The target is an Amphi-Trp domain-containing protein from Burkholderiales.

Target sequence: MSGEEDFFAPPAFKPEQALLTLKRHLRDLRALQNRGDSFLLQGQVVLEFSLADGCLQARLAKRPAQRPEWDLKLCKNSADVRSLQDEIKRRLARWTDESQ

Starting minibinder sequence: SSLEEEVEKELKERAPDPEPGNEELIKKLKKVAKGVKSKEFRKALKEYYDNWRQTMEIRGLTKSEEFLKELKEFKEIIKIIKANQ

The predicted pose of the binder on its target:
């Protein structure tokens, strides 16, 4: 393969970098407090992330609670991560006052 | 060159979602591109480029004017590096 074609070939998904990107975005959201790979809403963990088998894994609370029920999400590519971001924003809107 | 070594280190340490964007990095890359001979430099550039592309995809910015401008700049830099091999 030529160097130019190899250089611009679609890269393999990089879940560590995807997590860093996602956390950076989430830290800008005023409602959330970051604690390691977890995020809290008003003192309650609502998001948890981990890396497994070339993927980014996430647990999202169905609703804020001390011991919430969790939805599991698996991200195998950038599109999955973007969809995950959108879902997180939708949940935050439900959990907070959208009219303000 | 010492600038080449500095840029290689920057590429290895640079956040893939820089603020401001890559304009200053691209200026530095253009200054050193004609002298780049090392595979290590090319690998560092490719790694940064791949991380940047993925980050822009996650942010949904791959259709923006800024992204397309920087993509074109990266392509020009690669042409220069290949011309000097």

All structures and binding outcomes here are computational predictions, and none has been measured.

## Candidate 1: position 57

All told, the p.Glu57Phe variant is predicted to bind about as well as the starting design. In binder helix 3, Glu57 hydrogen-bonds to target Ser78, whereas phenylalanine rests against target Ser78, Ala79 and Arg82 and bonds to Arg82 through its backbone. The exchange appears even, and Glu57 stays.

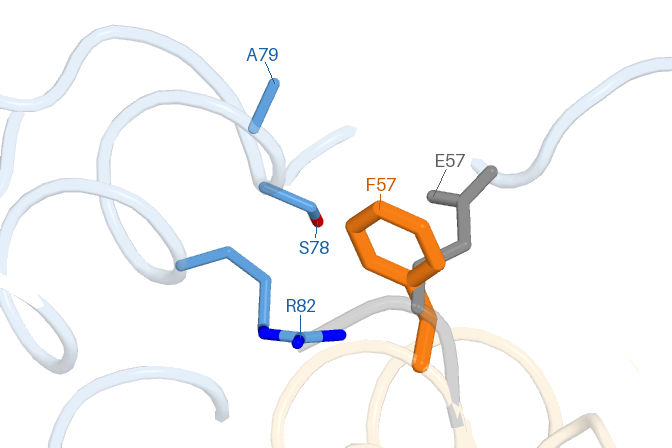
Mutation p.Glu57Phe, with the old side chain gray, the new one orange, and target Ser78, Ala79 and Arg82 blue. The close-ups each come from a single predicted structure, whose polar contacts are dashed; the description keeps to bonds found in a majority of the models.

## Candidate 2: position 49

With p.Tyr49Phe in place, predicted binding rises. The helix 3 tyrosine touches target Phe7 and Phe8; phenylalanine touches only Phe7 here, while binder Arg53 gains a hydrogen bond to that residue's backbone. A ring without a polar hydroxyl may better suit these hydrophobic neighbors. The mutation is carried forward.

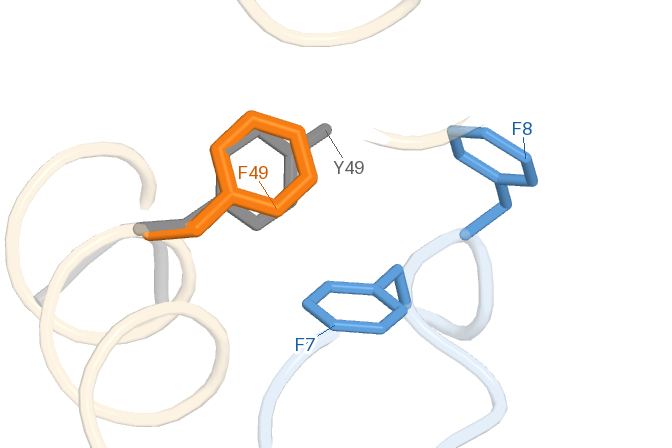
Mutation p.Tyr49Phe beside target Phe7 and Phe8.

## Candidate 3: position 58

Relative to the best design so far, p.Ile58Gln is expected to bind worse. Binder Ile58 sits among target Ala18, Thr21, Ser78 and Val81, all in helices. Glutamine hydrogen-bonds to the Ala18 backbone but loses Ser78, and its amide is probably costly to bury among small, largely nonpolar groups. Ile58 stays.

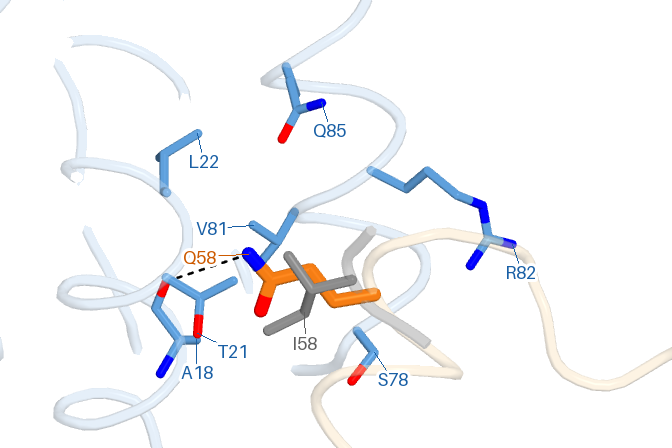
Mutation p.Ile58Gln among target residues including Ala18, Thr21, Ser78 and Val81.

## Candidate 4: positions 42 and 82

Compared with the best design so far, p.Arg42Leu/p.Lys82Leu seems to favor complex formation in the model. Both charged residues only graze the target. Leu42 in helix 3 now lies against target Phe7, and Leu82 in helix 4 meets target Gly3, Glu4 and Phe7. Hydrophobic cover for that ring plausibly helps, though this candidate cannot apportion the credit. Both mutations are kept.

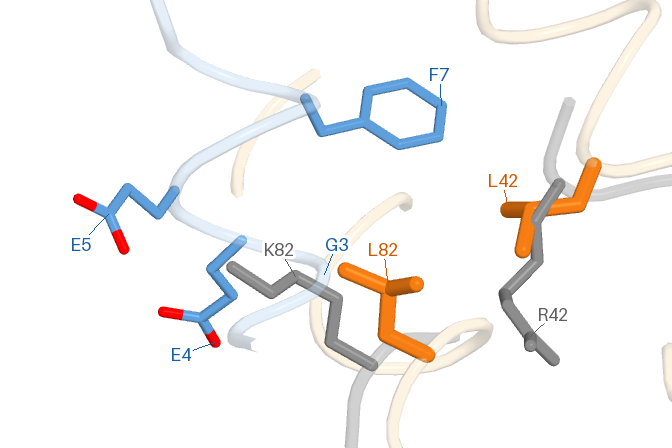
Mutations p.Arg42Leu/p.Lys82Leu with target Gly3, Glu4, Glu5 and Phe7.

## Candidate 5: position 46

Overall, the p.Lys46Tyr variant is predicted to bind far more weakly. Lysine lies along target Asp6 and Phe7, but tyrosine retains only Phe7, and binder Leu45 and Phe49 both lose their hold on that residue. The rigid ring may displace Phe7 from its other partners. Lys46 stays.

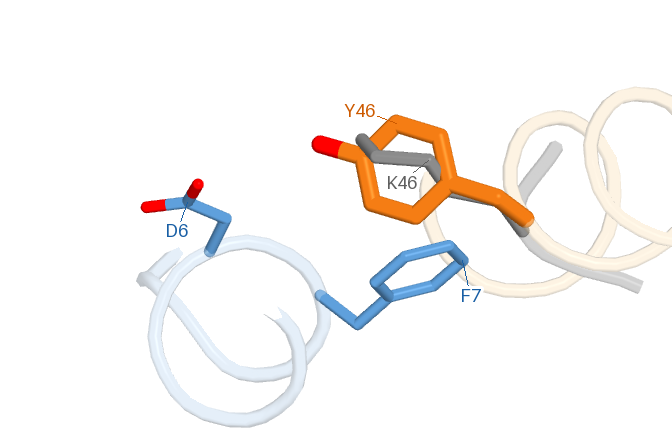
Mutation p.Lys46Tyr beside target Asp6 and Phe7.

## Candidate 6: position 17

With p.Asp17Trp in place, computed binding stays roughly level. This binder loop residue gives up a salt bridge with target Arg24 and spreads across target Thr21, Arg24 and His25. Meanwhile, binder Gln54 and Thr55 lose hydrogen bonds to target Gln17, perhaps cancelling any gain. The mutation is not kept.

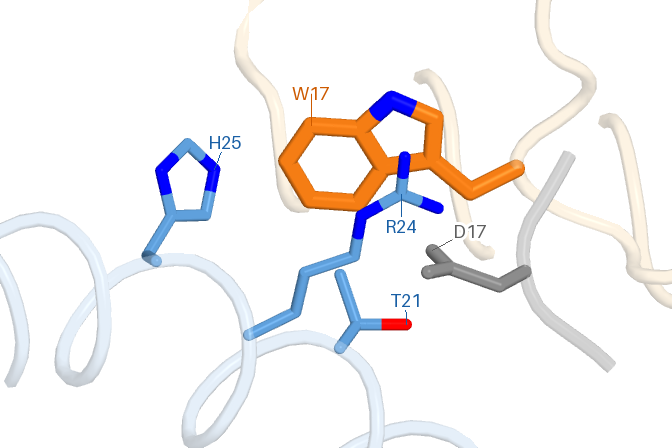
Mutation p.Asp17Trp with target Thr21, Arg24 and His25.

## Candidate 7: position 19

Relative to the best design so far, p.Glu19Gln is expected to bind about the same. The loop glutamate forms a salt bridge with target Arg24, while neutral glutamine simply leans against it. That charge pair apparently adds little, and Glu19 stays.

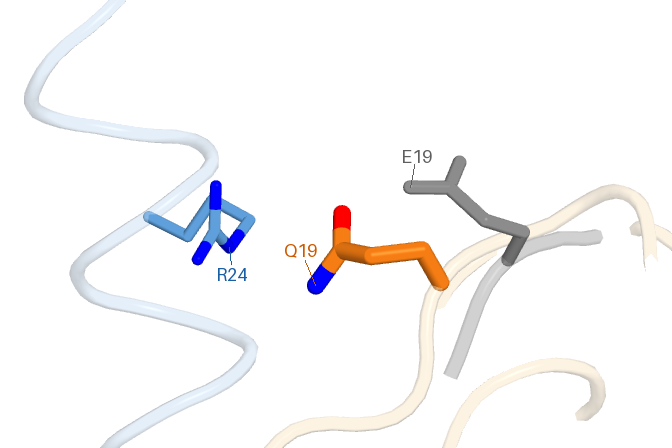
Mutation p.Glu19Gln beside target Arg24.

## Candidate 8: positions 58 and 60

Against the best design so far, p.Ile58Tyr/p.Gly60Gln seems to strongly disfavor complex formation in the model. Beforehand, binder Ile58 nestles between target helices and loop residue Gly60 skims target Arg82. The variant cannot be placed reliably, so its contacts are unknown. Tyrosine may be too large, or the loop may need glycine's flexibility. Neither mutation is kept.

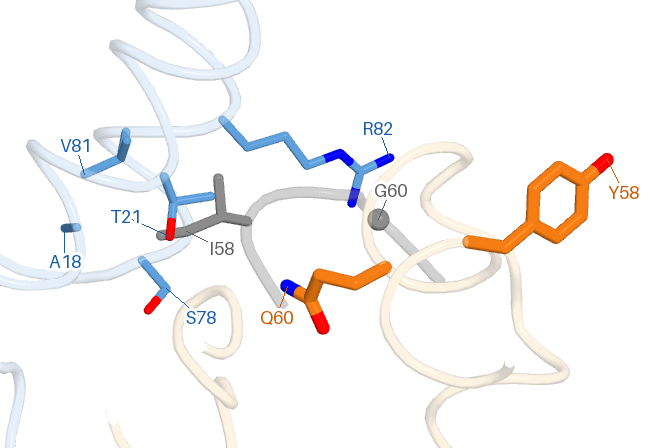
Mutations p.Ile58Tyr/p.Gly60Gln overlaid on the earlier design's pose, with target Ala18, Thr21, Ser78, Val81 and Arg82.

## Candidate 9: positions 50 and 78

All told, the p.Asp50Phe/p.Ile78Phe variant is predicted to bind much more weakly. Binder position 50 keeps target Pro11 and adds Phe7, while position 78, in helix 4, still meets target Phe7 and Phe8. However, binder Leu45, Phe49 and Arg53 lose interactions with Phe7, suggesting crowding by one or both new rings. Both are dropped.

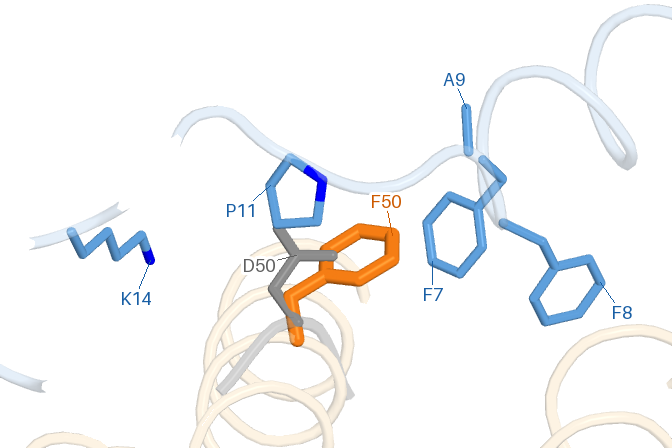
Mutation p.Asp50Phe with target Phe7, Phe8, Ala9, Pro11 and Lys14.

## Candidate 10: positions 53 and 59

With p.Arg53Phe/p.Arg59Asn in place, predicted binding falls. Binder Arg53 hydrogen-bonds to the backbone of target Phe7, Phe8 and Ala9; a phenyl ring cannot donate such bonds and finds no lasting contact. Asn59 preserves a hydrogen bond to target His25 but loses arginine's packing there. Either loss could matter, and both arginines stay.

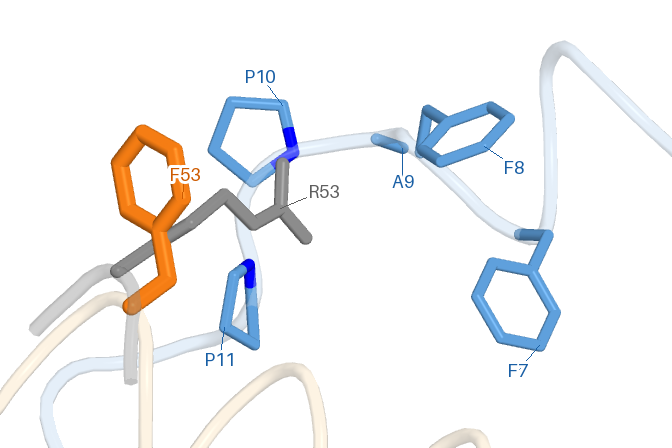
Mutation p.Arg53Phe with the target stretch from Phe7 to Pro11.

## Candidate 11: position 50

Relative to the best design so far, p.Asp50Trp is expected to bind far worse. Tryptophan keeps aspartate's contact with target Pro11 and adds a hydrogen bond to the target Phe7 backbone, while binder Gln54 loses target Phe13. The contacts do not explain so large a drop, though bulk or lost charge might. Asp50 stays.

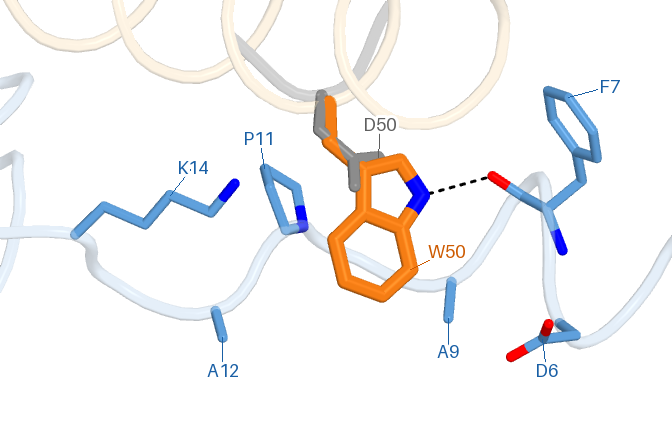
Mutation p.Asp50Trp among target residues including Phe7, Pro11 and Lys14.

## Candidate 12: position 19

Compared with the best design so far, p.Glu19Asn seems to favor complex formation in the model. Asparagine makes no persistent target contact, and binder positions 17 and 19 both lose their salt bridges to target Arg24. Instead, the binder's Pro16 backbone bonds to Arg24, its Asn51 bonds to target Gln17, and its Thr55 settles against target Thr21. Since glutamine made little difference, charge removal alone is an unlikely cause; the shorter side chain may let the loop sit differently. The mutation is carried forward.

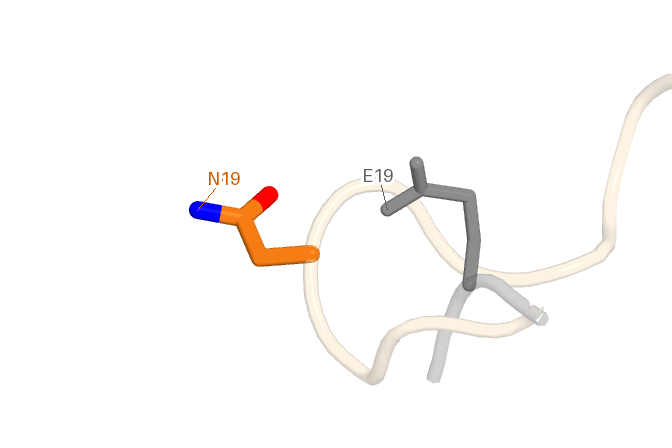
Mutation p.Glu19Asn, with the old binder overlaid on the new pose and no target residue near enough to draw.

## Candidate 13: position 50

On balance, the p.Asp50Tyr variant is predicted to bind more weakly. Tyrosine retains target Pro11, adds Phe7 and bonds to the Asp6 backbone, but binder Asn51 loses its bond to target Gln17. As with the other rings tried here, extra local contact apparently fails to make up for added bulk or lost charge. Asp50 stays.

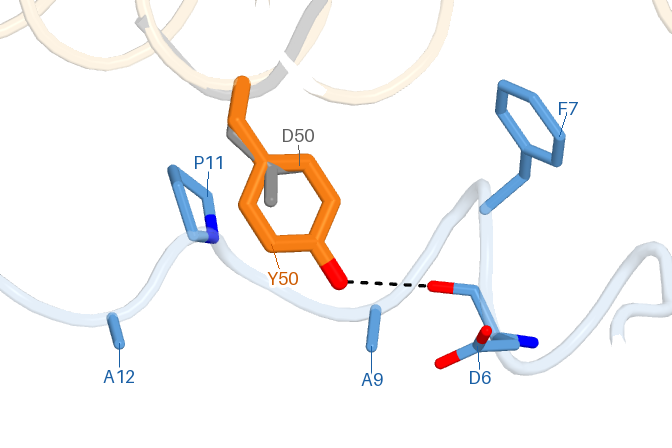
Mutation p.Asp50Tyr with target Asp6, Phe7, Ala9, Pro11 and Ala12.

## Candidate 14: position 55

With p.Thr55Asp in place, modelled binding falls. Like threonine, aspartate touches and hydrogen-bonds to target Thr21, and it adds a salt bridge to target Arg24. Yet binder Pro16 loses its bond to Arg24, and binder Asn51 its bond to target Gln17. The new charge may compete with the loop for that arginine. Thr55 stays.

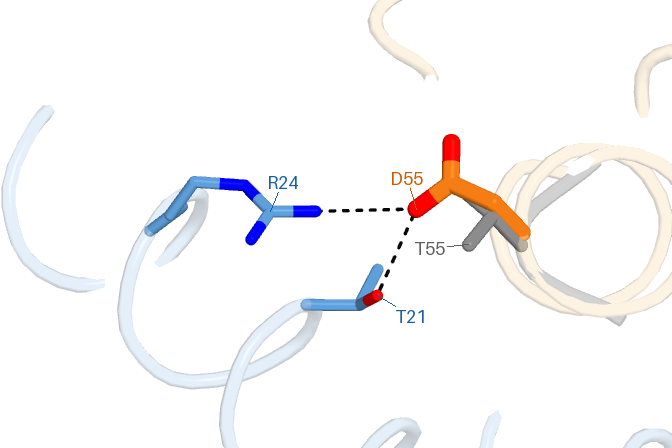
Mutation p.Thr55Asp beside target Thr21 and Arg24.

## Candidate 15: position 58

Relative to the best design so far, p.Ile58Met is expected to bind worse. Methionine reaches the same target residues as isoleucine, so its own contacts offer no explanation, although binder Pro16 and Asn51 lose their hydrogen bonds to the target. Taken with glutamine and tyrosine, this suggests a preference for a compact, branched hydrophobic side chain. Ile58 stays.

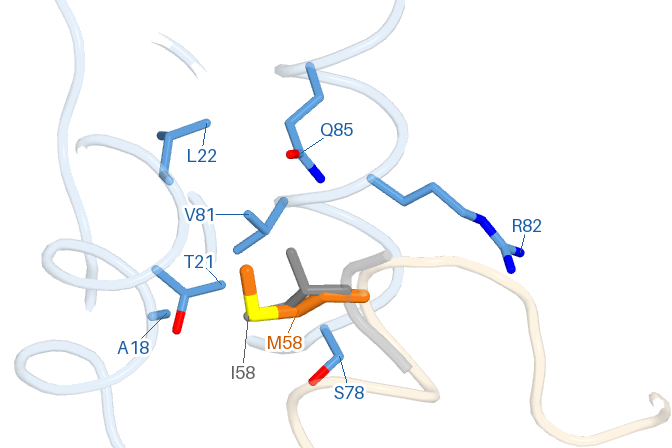
Mutation p.Ile58Met among target residues including Ala18, Thr21, Ser78 and Val81.

## Candidate 16: position 42

Against the best design so far, p.Leu42Arg seems to disfavor complex formation in the model. Leucine presses against target Phe7, which the restored arginine merely brushes, and polar contacts shift elsewhere. This reversal isolates half of candidate 4, supporting a contribution from Leu42 while leaving that of Leu82 unresolved. Leu42 stays.

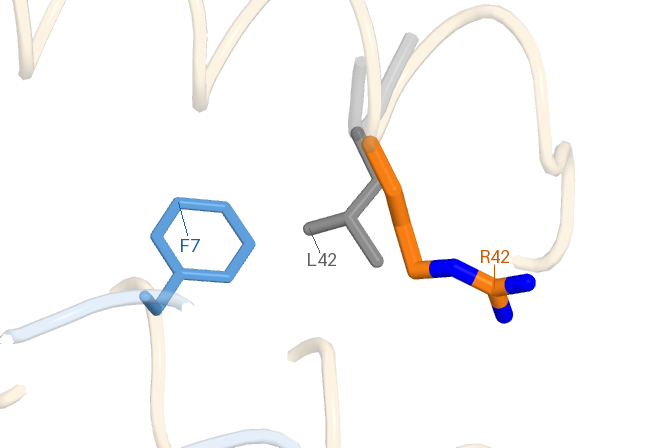
Mutation p.Leu42Arg beside target Phe7.

## What the predictions favor

The best design overall is candidate 12: SSLEEEVEKELKERAPDPNPGNEELIKKLKKVAKGVKSKEFLKALKEYFDNWRQTMEIRGLTKSEEFLKELKEFKEIIKIILANQ

It carries p.Glu19Asn/p.Arg42Leu/p.Tyr49Phe/p.Lys82Leu, has a confidently modelled interface, and is predicted to bind far better than the starting design.

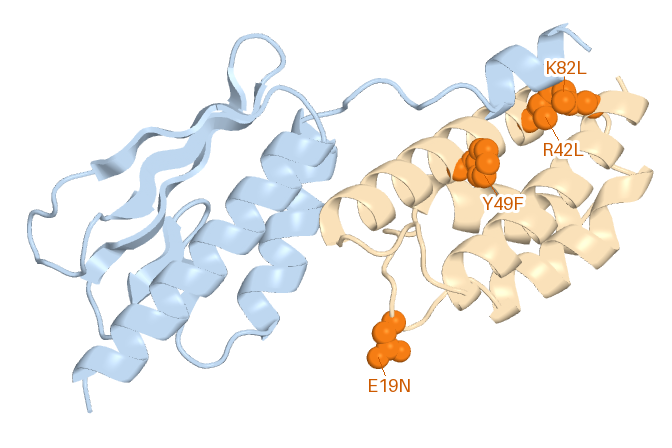
The whole final complex, with the target pale blue, the binder pale orange, and side chains that differ from the start as orange spheres.

The predictions favor a snug hydrophobic surround for target Phe7 and Phe8, built mainly from binder Leu42, Leu45, Phe49 and Ile78, with flexible Lys46 alongside. Next to it, they favor small Asp50 against target Pro11. Arg53 bonds to the target backbone and Arg59 to target His25, though these arginines were tested only together.

Along the target's helices, the preferred binder has branched, nonpolar Ile58 and neutral Thr55, with Asn51 and Gln54 supplying nearby hydrogen bonds. In the binder loop, short, neutral Asn19 fares best, and salt bridges to target Arg24 appear dispensable.

The predictions argue against aromatic rings at binder positions 46 and 50, arginine at 42, aspartate at 55, and longer or polar replacements at 58. Throughout, a new contact is best weighed against the neighboring contacts it disturbs.